A shallow protein surface that mixes small hydrophobic side chains with charged ones poses a chemical problem: a binder must cover the greasy parts closely without stranding polar groups away from water. The site considered here, on hydroxymethylpyrimidine/phosphomethylpyrimidine kinase, is made of helices and loops where alanine, leucine and proline lie among arginines and glutamates. The binder was a nanobody, numbered sequentially along its chain rather than by an antibody scheme. Every structure and binding outcome below was computed, and none was measured.

Target sequence: MTAPTPPVTPPLVLTVAGSDSGGGAGIQADLKTMLALGTHGMSVLTAVTAQNSRGVQGAWELPVEAVRAQYRSVVDDIGVQAVKTGMLSSAELVETVAELLAGTDAPAVVDPVGVSKHGDALLASSALESVRTRLLPVATVATPNLDEVAQLTGVRVDDETDLRRAAAAVLAFGPRWALIKGGHLAGDAVDLLTDGSEEHWLRAPRLDNRHTHGTGCTLASAVACGLAKGQSVPVAVRAAKEYVTGAITAGFPLGGGIGPVDHGWALGE

Starting nanobody: QVQLVESGGGLVQPGRSLRLSCAASGYTLSGRVVAWYRQAPGKQRELVASIASFDVTFYADSVKGRFTISRDNGKNTVYLQMNSLKPEDTAVYYCNVRGREYWGQGTQVTVSS

Structure prediction before any mutation:
Amino acid sequence: MTAPTPPVTPPLVLTVAGSDSGGGAGIQADLKTMLALGTHGMSVLTAVTAQNSRGVQGAWELPVEAVRAQYRSVVDDIGVQAVKTGMLSSAELVETVAELLAGTDAPAVVDPVGVSKHGDALLASSALESVRTRLLPVATVATPNLDEVAQLTGVRVDDETDLRRAAAAVLAFGPRWALIKGGHLAGDAVDLLTDGSEEHWLRAPRLDNRHTHGTGCTLASAVACGLAKGQSVPVAVRAAKEYVTGAITAGFPLGGGIGPVDHGWALGE
Amino acid sequence: QVQLVESGGGLVQPGRSLRLSCAASGYTLSGRVVAWYRQAPGKQRELVASIASFDVTFYADSVKGRFTISRDNGKNTVYLQMNSLKPEDTAVYYCNVRGREYWGQGTQVTVSS
Repeated sequence: MTAPTPPVTPPLVLTVAGSDSGGGAGIQADLKTMLALGTHGMSVLTAVTAQNSRGVQGAWELPVEAVRAQYRSVVDDIGVQAVKTGMLSSAELVETVAELLAGTDAPAVVDPVGVSKHGDALLASSALESVRTRLLPVATVATPNLDEVAQLTGVRVDDETDLRRAAAAVLAFGPRWALIKGGHLAGDAVDLLTDGSEEHWLRAPRLDNRHTHGTGCTLASAVACGLAKGQSVPVAVRAAKEYVTGAITAGFPLGGGIGPVDHGWALGE
Repeated sequence: QVQLVESGGGLVQPGRSLRLSCAASGYTLSGRVVAWYRQAPGKQRELVASIASFDVTFYADSVKGRFTISRDNGKNTVYLQMNSLKPEDTAVYYCNVRGREYWGQGTQVTVSS
């Protein structure tokens, strides 16, 4: 090789999510994941949290016009090749983000992180309805864990037939693919990825590291990175699962509570 | 060549019923996720009802108890029975097959006195 390769713009990935001041989840985890996976990460901040290893001490949702302005600043000048959504805590915010995604010609990974339940059950109920009817229909991949499946669908999972039923219930909301995370069958972690036609079972050994903060955000962002690179959904999901397994294995203590996954575990290799 | 053809729309008074049909040719609907969406003028398209494998169904809260989705695999057709229609149900209704992104051309439903 006698000549340098010209600079190439990396794949462009946008996270639409809340912050985590402790750095283990939220847009912090998303941007670290995007950097680690060779993409240019960008963010639309939907909420600010005061958060550490022990939990969330405060949360401040941004106005929808601020969310819309950030999104348009990115899309109208820089563009995007994949979008990941995280925490969306109100119906108005869910509907605004769904509208923005519907107008964007890029795949969307929807991590349907549970909506806030503190102090307003009616608002939480309307936010869930907006997730079901507005946000999930525009998703390329929805990535609920089992608690989120139960919240969205009422399906509880004990076996592989239950995982298929959970996936069918999630697909009924209209995403192109459902990735149901975290079923435990025969002692291993078992995920099901399906579009209603294909089934992809992802099995991994149980990991015994307790420092797992940010796992869901990291997986969803890693999938979005693969999609931005032009990978098919099954390929992106398998690669993301492998990356996240390494990140969990290398998870480390911080503070007195639960430490994060190591988003940078592969950078020294 | 895959086609989805919606039919059964029309103008009805509030409180009446309509049955929409989505007939598919060139593609088998059995076991697939088939959905009804609607779009009113100036509004975003929204999911109304869907049917997936294991006959798992979903209904938007605004139509729950009034609308029923069903599938006839022998006719390769999905139906939306719409009872107790309200003016806010006025929209173009679209049939969609998820995963393959097949869409019909839509059928107009208008509910007014």

Trial 1 combined R32→N in CDR1 with F58→Y in CDR2. The binder's R32 had only grazed target G196 and S197, while F58 lay against target R132, T133, A172 and F173. Introduced together, the changes gave a predicted affinity that was severely compromised. The variant could not be placed reliably on the target, and neither change could be singled out as the cause.

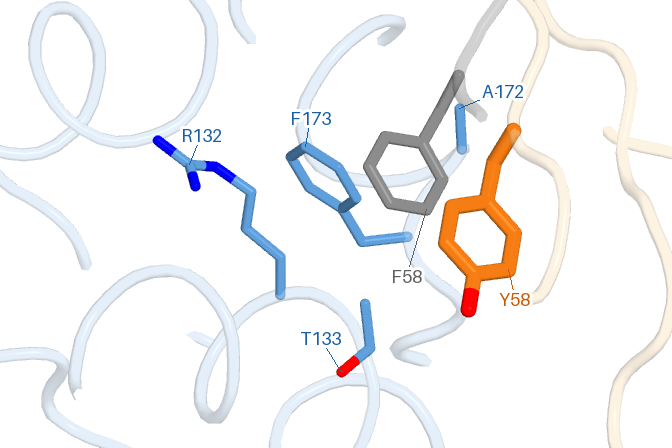
F58→Y near target R132, T133, A172 and F173, with the old side chain gray, the new one orange and target residues blue. Here and below, any dashes link polar atoms that lie close in one sampled model; the description keeps to bonds found in a majority of the models.

Trial 2 paired the CDR2 changes A52→V and F58→N. A52 had rested on target A168, and F58 on the patch around target F173. The pair greatly weakened predicted binding, leaving no trustworthy model of the complex. Crowding by valine or loss of the aromatic ring could each have been responsible.

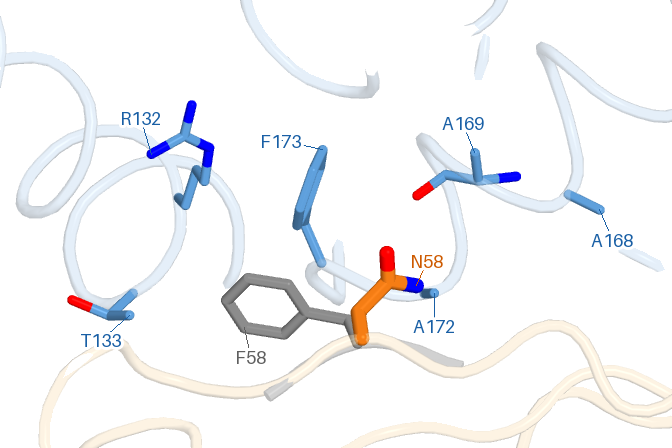
F58→N, overlaid on the earlier pose, near target R132, T133, A172 and F173.

Trial 3 made R32→Y alone, at the binder's light contact with target G196 and S197. Modeling suggested that the binder lost much of its affinity, and its position became uncertain. So faint a contact does not explain this; the arginine may have helped shape CDR1. The starting nanobody remained the best design so far.

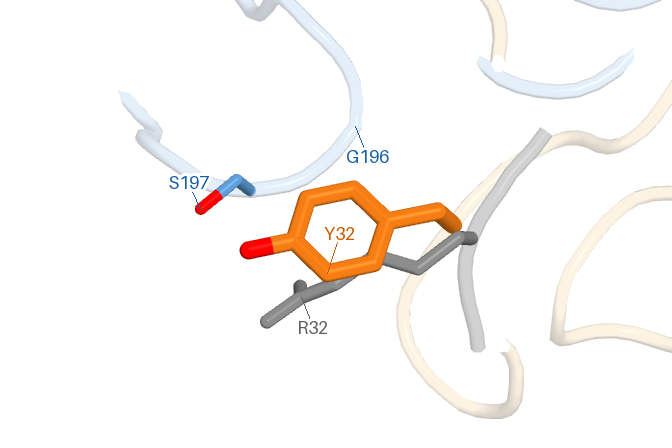
R32→Y, overlaid on the earlier pose, beside target G196 and S197.

Trial 4 made G99→Q in CDR3, where the glycine had just brushed target R176 and D195. Compared with the best design so far, this binder showed a predicted gain in affinity. The glutamine lay along the target loop of G174, P175 and R176, probably covering surface that glycine, with no side chain, had left open. Elsewhere, binder L47 reached target T133, and F58 lost touch with target A172. The change was kept.

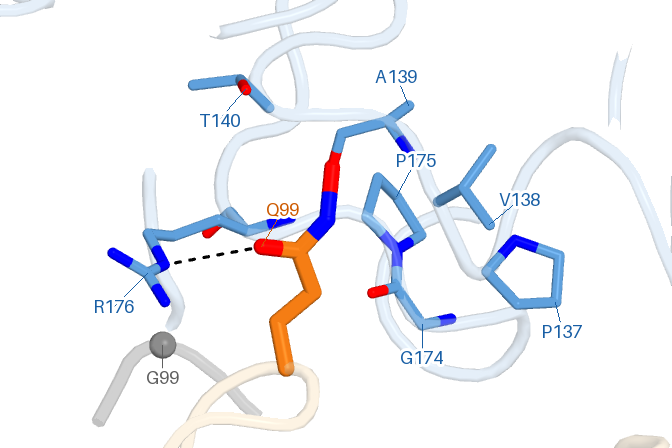
G99→Q, with the old binder laid onto the new pose, beside target G174, P175 and R176.

Trial 5 added S53→F and V56→I in CDR2. S53 had scarcely met target A168, and V56 had sat on target A168 and A169. In silico, the pair raised affinity. F53 spread over target A168, L171 and G196, while I56 kept both alanine contacts and extended to target R165. Larger hydrophobic side chains plausibly covered this alanine-rich helix better, though their separate contributions are unknown. Both were carried forward.

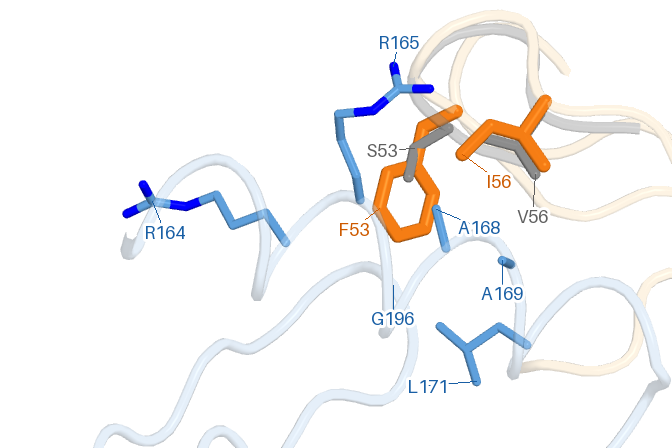
S53→F and V56→I against target R165, A168, A169, L171 and G196.

Trial 6 made F58→Y alone, changing the ring that contacted target R132, T133 and F173. Predicted affinity stood far below that of the best design so far. Yet the tyrosine kept those neighbors and formed a hydrogen bond to target E129, while binder R100 gained contact with target P137 and the backbone of A139. The contacts do not explain the loss. Perhaps the hydroxyl cost more to strip of water than its bond repaid.

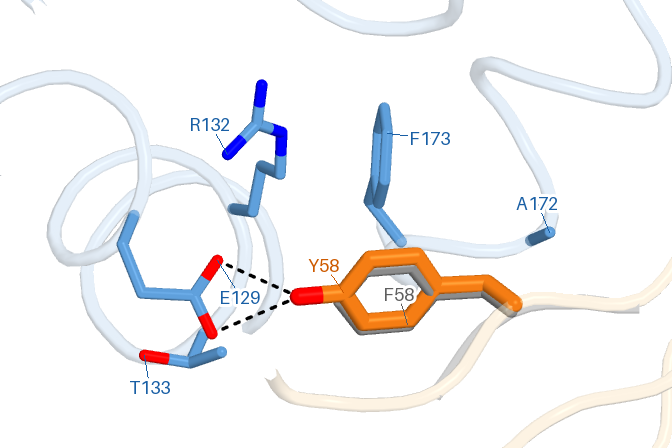
F58→Y among target E129, R132, T133 and F173.

Trial 7 made V33→A in CDR1, where the valine leaned on target L171. The change left predicted affinity badly compromised, with no dependable binding pose. Alanine may have been too short to maintain the hydrophobic contact.

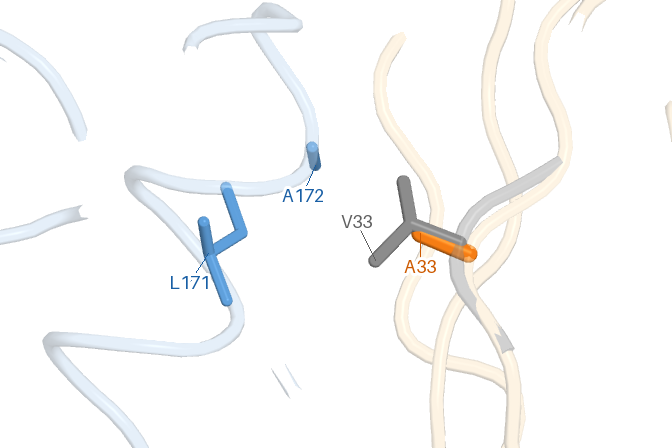
V33→A, overlaid on the earlier pose, near target L171 and A172.

Trial 8 combined V33→L, opposite target L171, with S50→W in CDR2. S50 had touched target A172 and hydrogen-bonded to its backbone. These changes sharply weakened modeled binding, and no convincing complex emerged. Tryptophan probably could not fit where serine had, but the leucine may also have contributed.

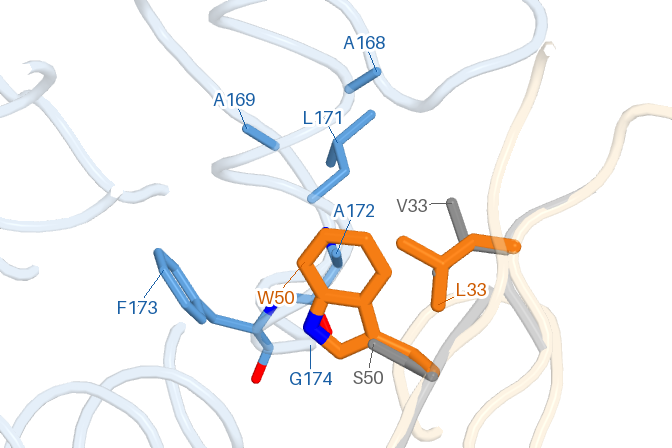
V33→L and S50→W, overlaid on the earlier pose, near target L171, A172 and F173.

Trial 9 made V33→S, again facing target L171. Modeling suggested a large loss of affinity, and the binder found no reliable placement. Being small and polar, serine was presumably a poor partner for leucine.

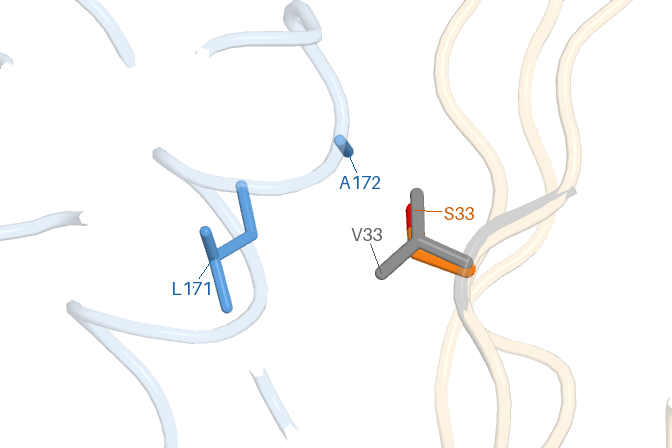
V33→S, overlaid on the earlier pose, near target L171 and A172.

Trial 10 made V33→W at the same contact with target L171. Against the best design so far, this binder showed a steep predicted loss of affinity, and its pose was uncertain. With smaller residues also disfavored, the position seemed to need a particular size.

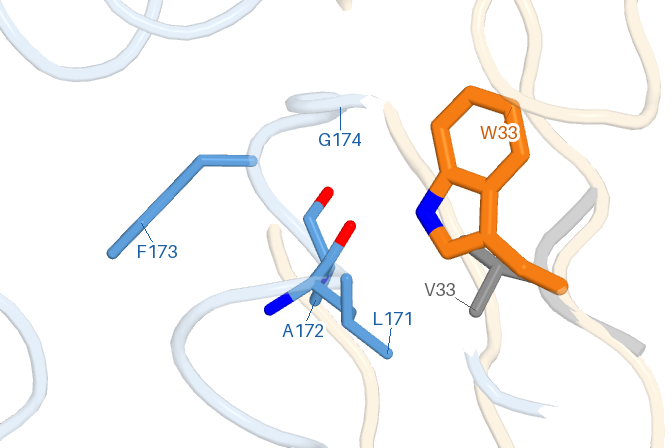
V33→W near target L171, A172, F173 and G174.

Trial 11 made V33→I, adding a single carbon to the side chain that met target L171. In silico, this lowered affinity greatly. Isoleucine still touched L171, but binder R32 lost a hydrogen bond it had by then formed with target S197, and I56 lost contact with target R165. Even slight extra bulk may have displaced the neighboring loops. Valine stayed, apparently the closest fit among the residues tried.

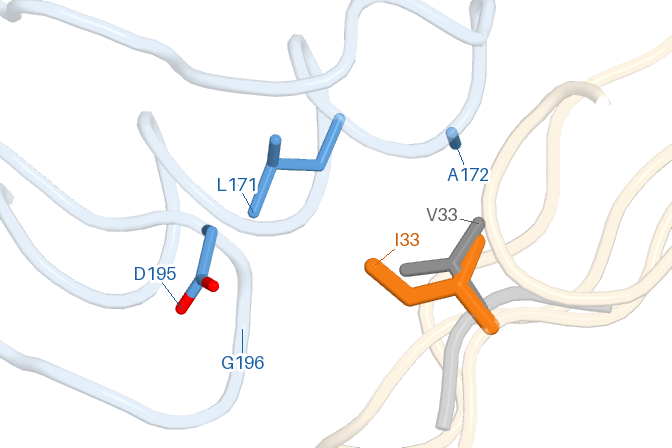
V33→I beside target L171, A172, D195 and G196.

Trial 12 made R98→K in CDR3. The arginine had lain against target G174 and hydrogen-bonded to the backbones of target P137 and G174. Computed affinity stood far below that of the best design so far. Lysine lost these interactions and merely skimmed target R176. Since the charge was unchanged, the likely requirement was arginine's broad guanidinium group, which can bridge separate backbone carbonyls.

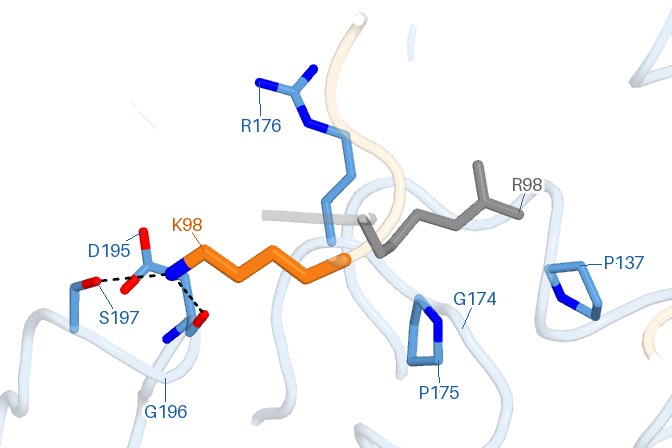
R98→K near target P137, G174 and R176.

Trial 13 made E101→R in CDR3, where the glutamate had rested against target R176 in a salt bridge. The change gave a predicted affinity that was reduced. The salt bridge gave way to neighboring positive charges, whose repulsion probably added to the loss. Glutamate was retained.

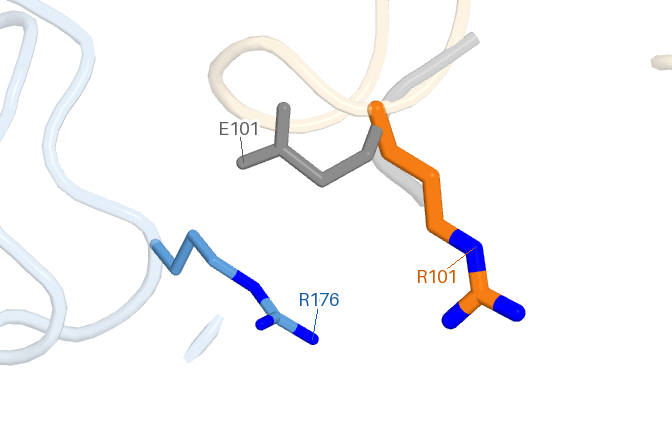
E101→R beside target R176.

Trial 14 made F54→E in CDR2, where the ring had lain against target R164 and R165. The change greatly strengthened predicted binding. Glutamate kept both contacts and added one with target A168. No salt bridge was identified, but a negative charge likely suited the arginines better than an exposed hydrophobic ring did. The change was kept.

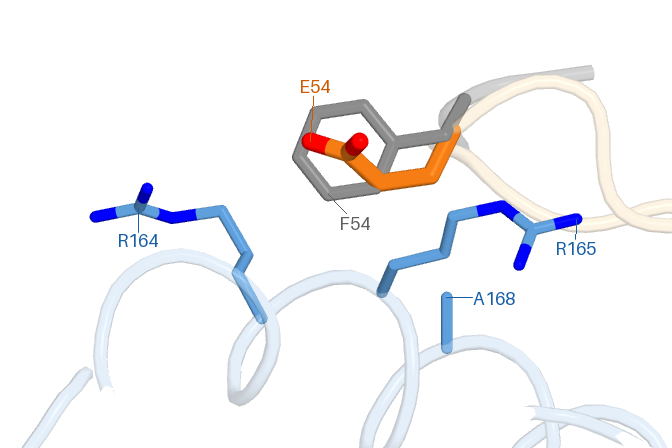
F54→E beside target R164, R165 and A168.

The best design overall carried S53→F, F54→E, V56→I and G99→Q. It had a confidently modeled interface and was predicted to bind far better than the starting nanobody.

Final nanobody: QVQLVESGGGLVQPGRSLRLSCAASGYTLSGRVVAWYRQAPGKQRELVASIAFEDITFYADSVKGRFTISRDNGKNTVYLQMNSLKPEDTAVYYCNVRQREYWGQGTQVTVSS

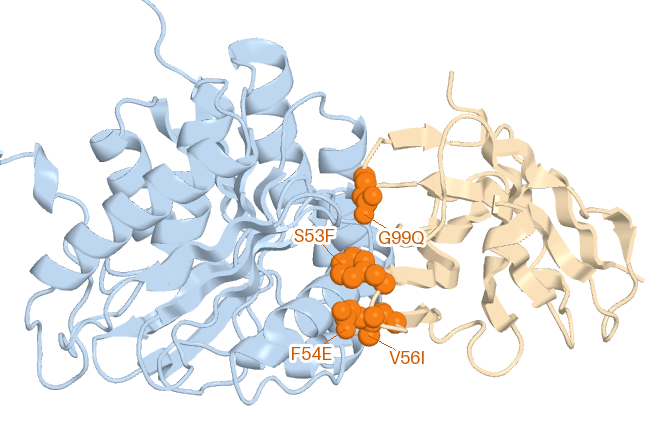
The whole final complex, with the target pale blue, the binder pale orange and the side chains that differ from the start as orange spheres.

For this target, the predictions favor a closely fitted hydrophobic center flanked by complementary charges. The center calls for binder V33 against target L171 and F58 against target R132, T133 and F173, with F53 and I56, tested only together, covering the helix around target A168. At the edges, acidic side chains are favored at binder positions 54 and 101, facing target R164 and R165 and target R176, respectively. Binder R98 supplies hydrogen bonding to the target backbone, and Q99 covers the adjacent loop. Binder S50 and the framework residues Y37, Q44, E46, L47 and D61 also make contact, although none was tested alone. The predictions argue against resizing V33, adding a hydroxyl to F58, putting tyrosine at position 32, exchanging R98 for lysine, or placing a positive charge at position 101.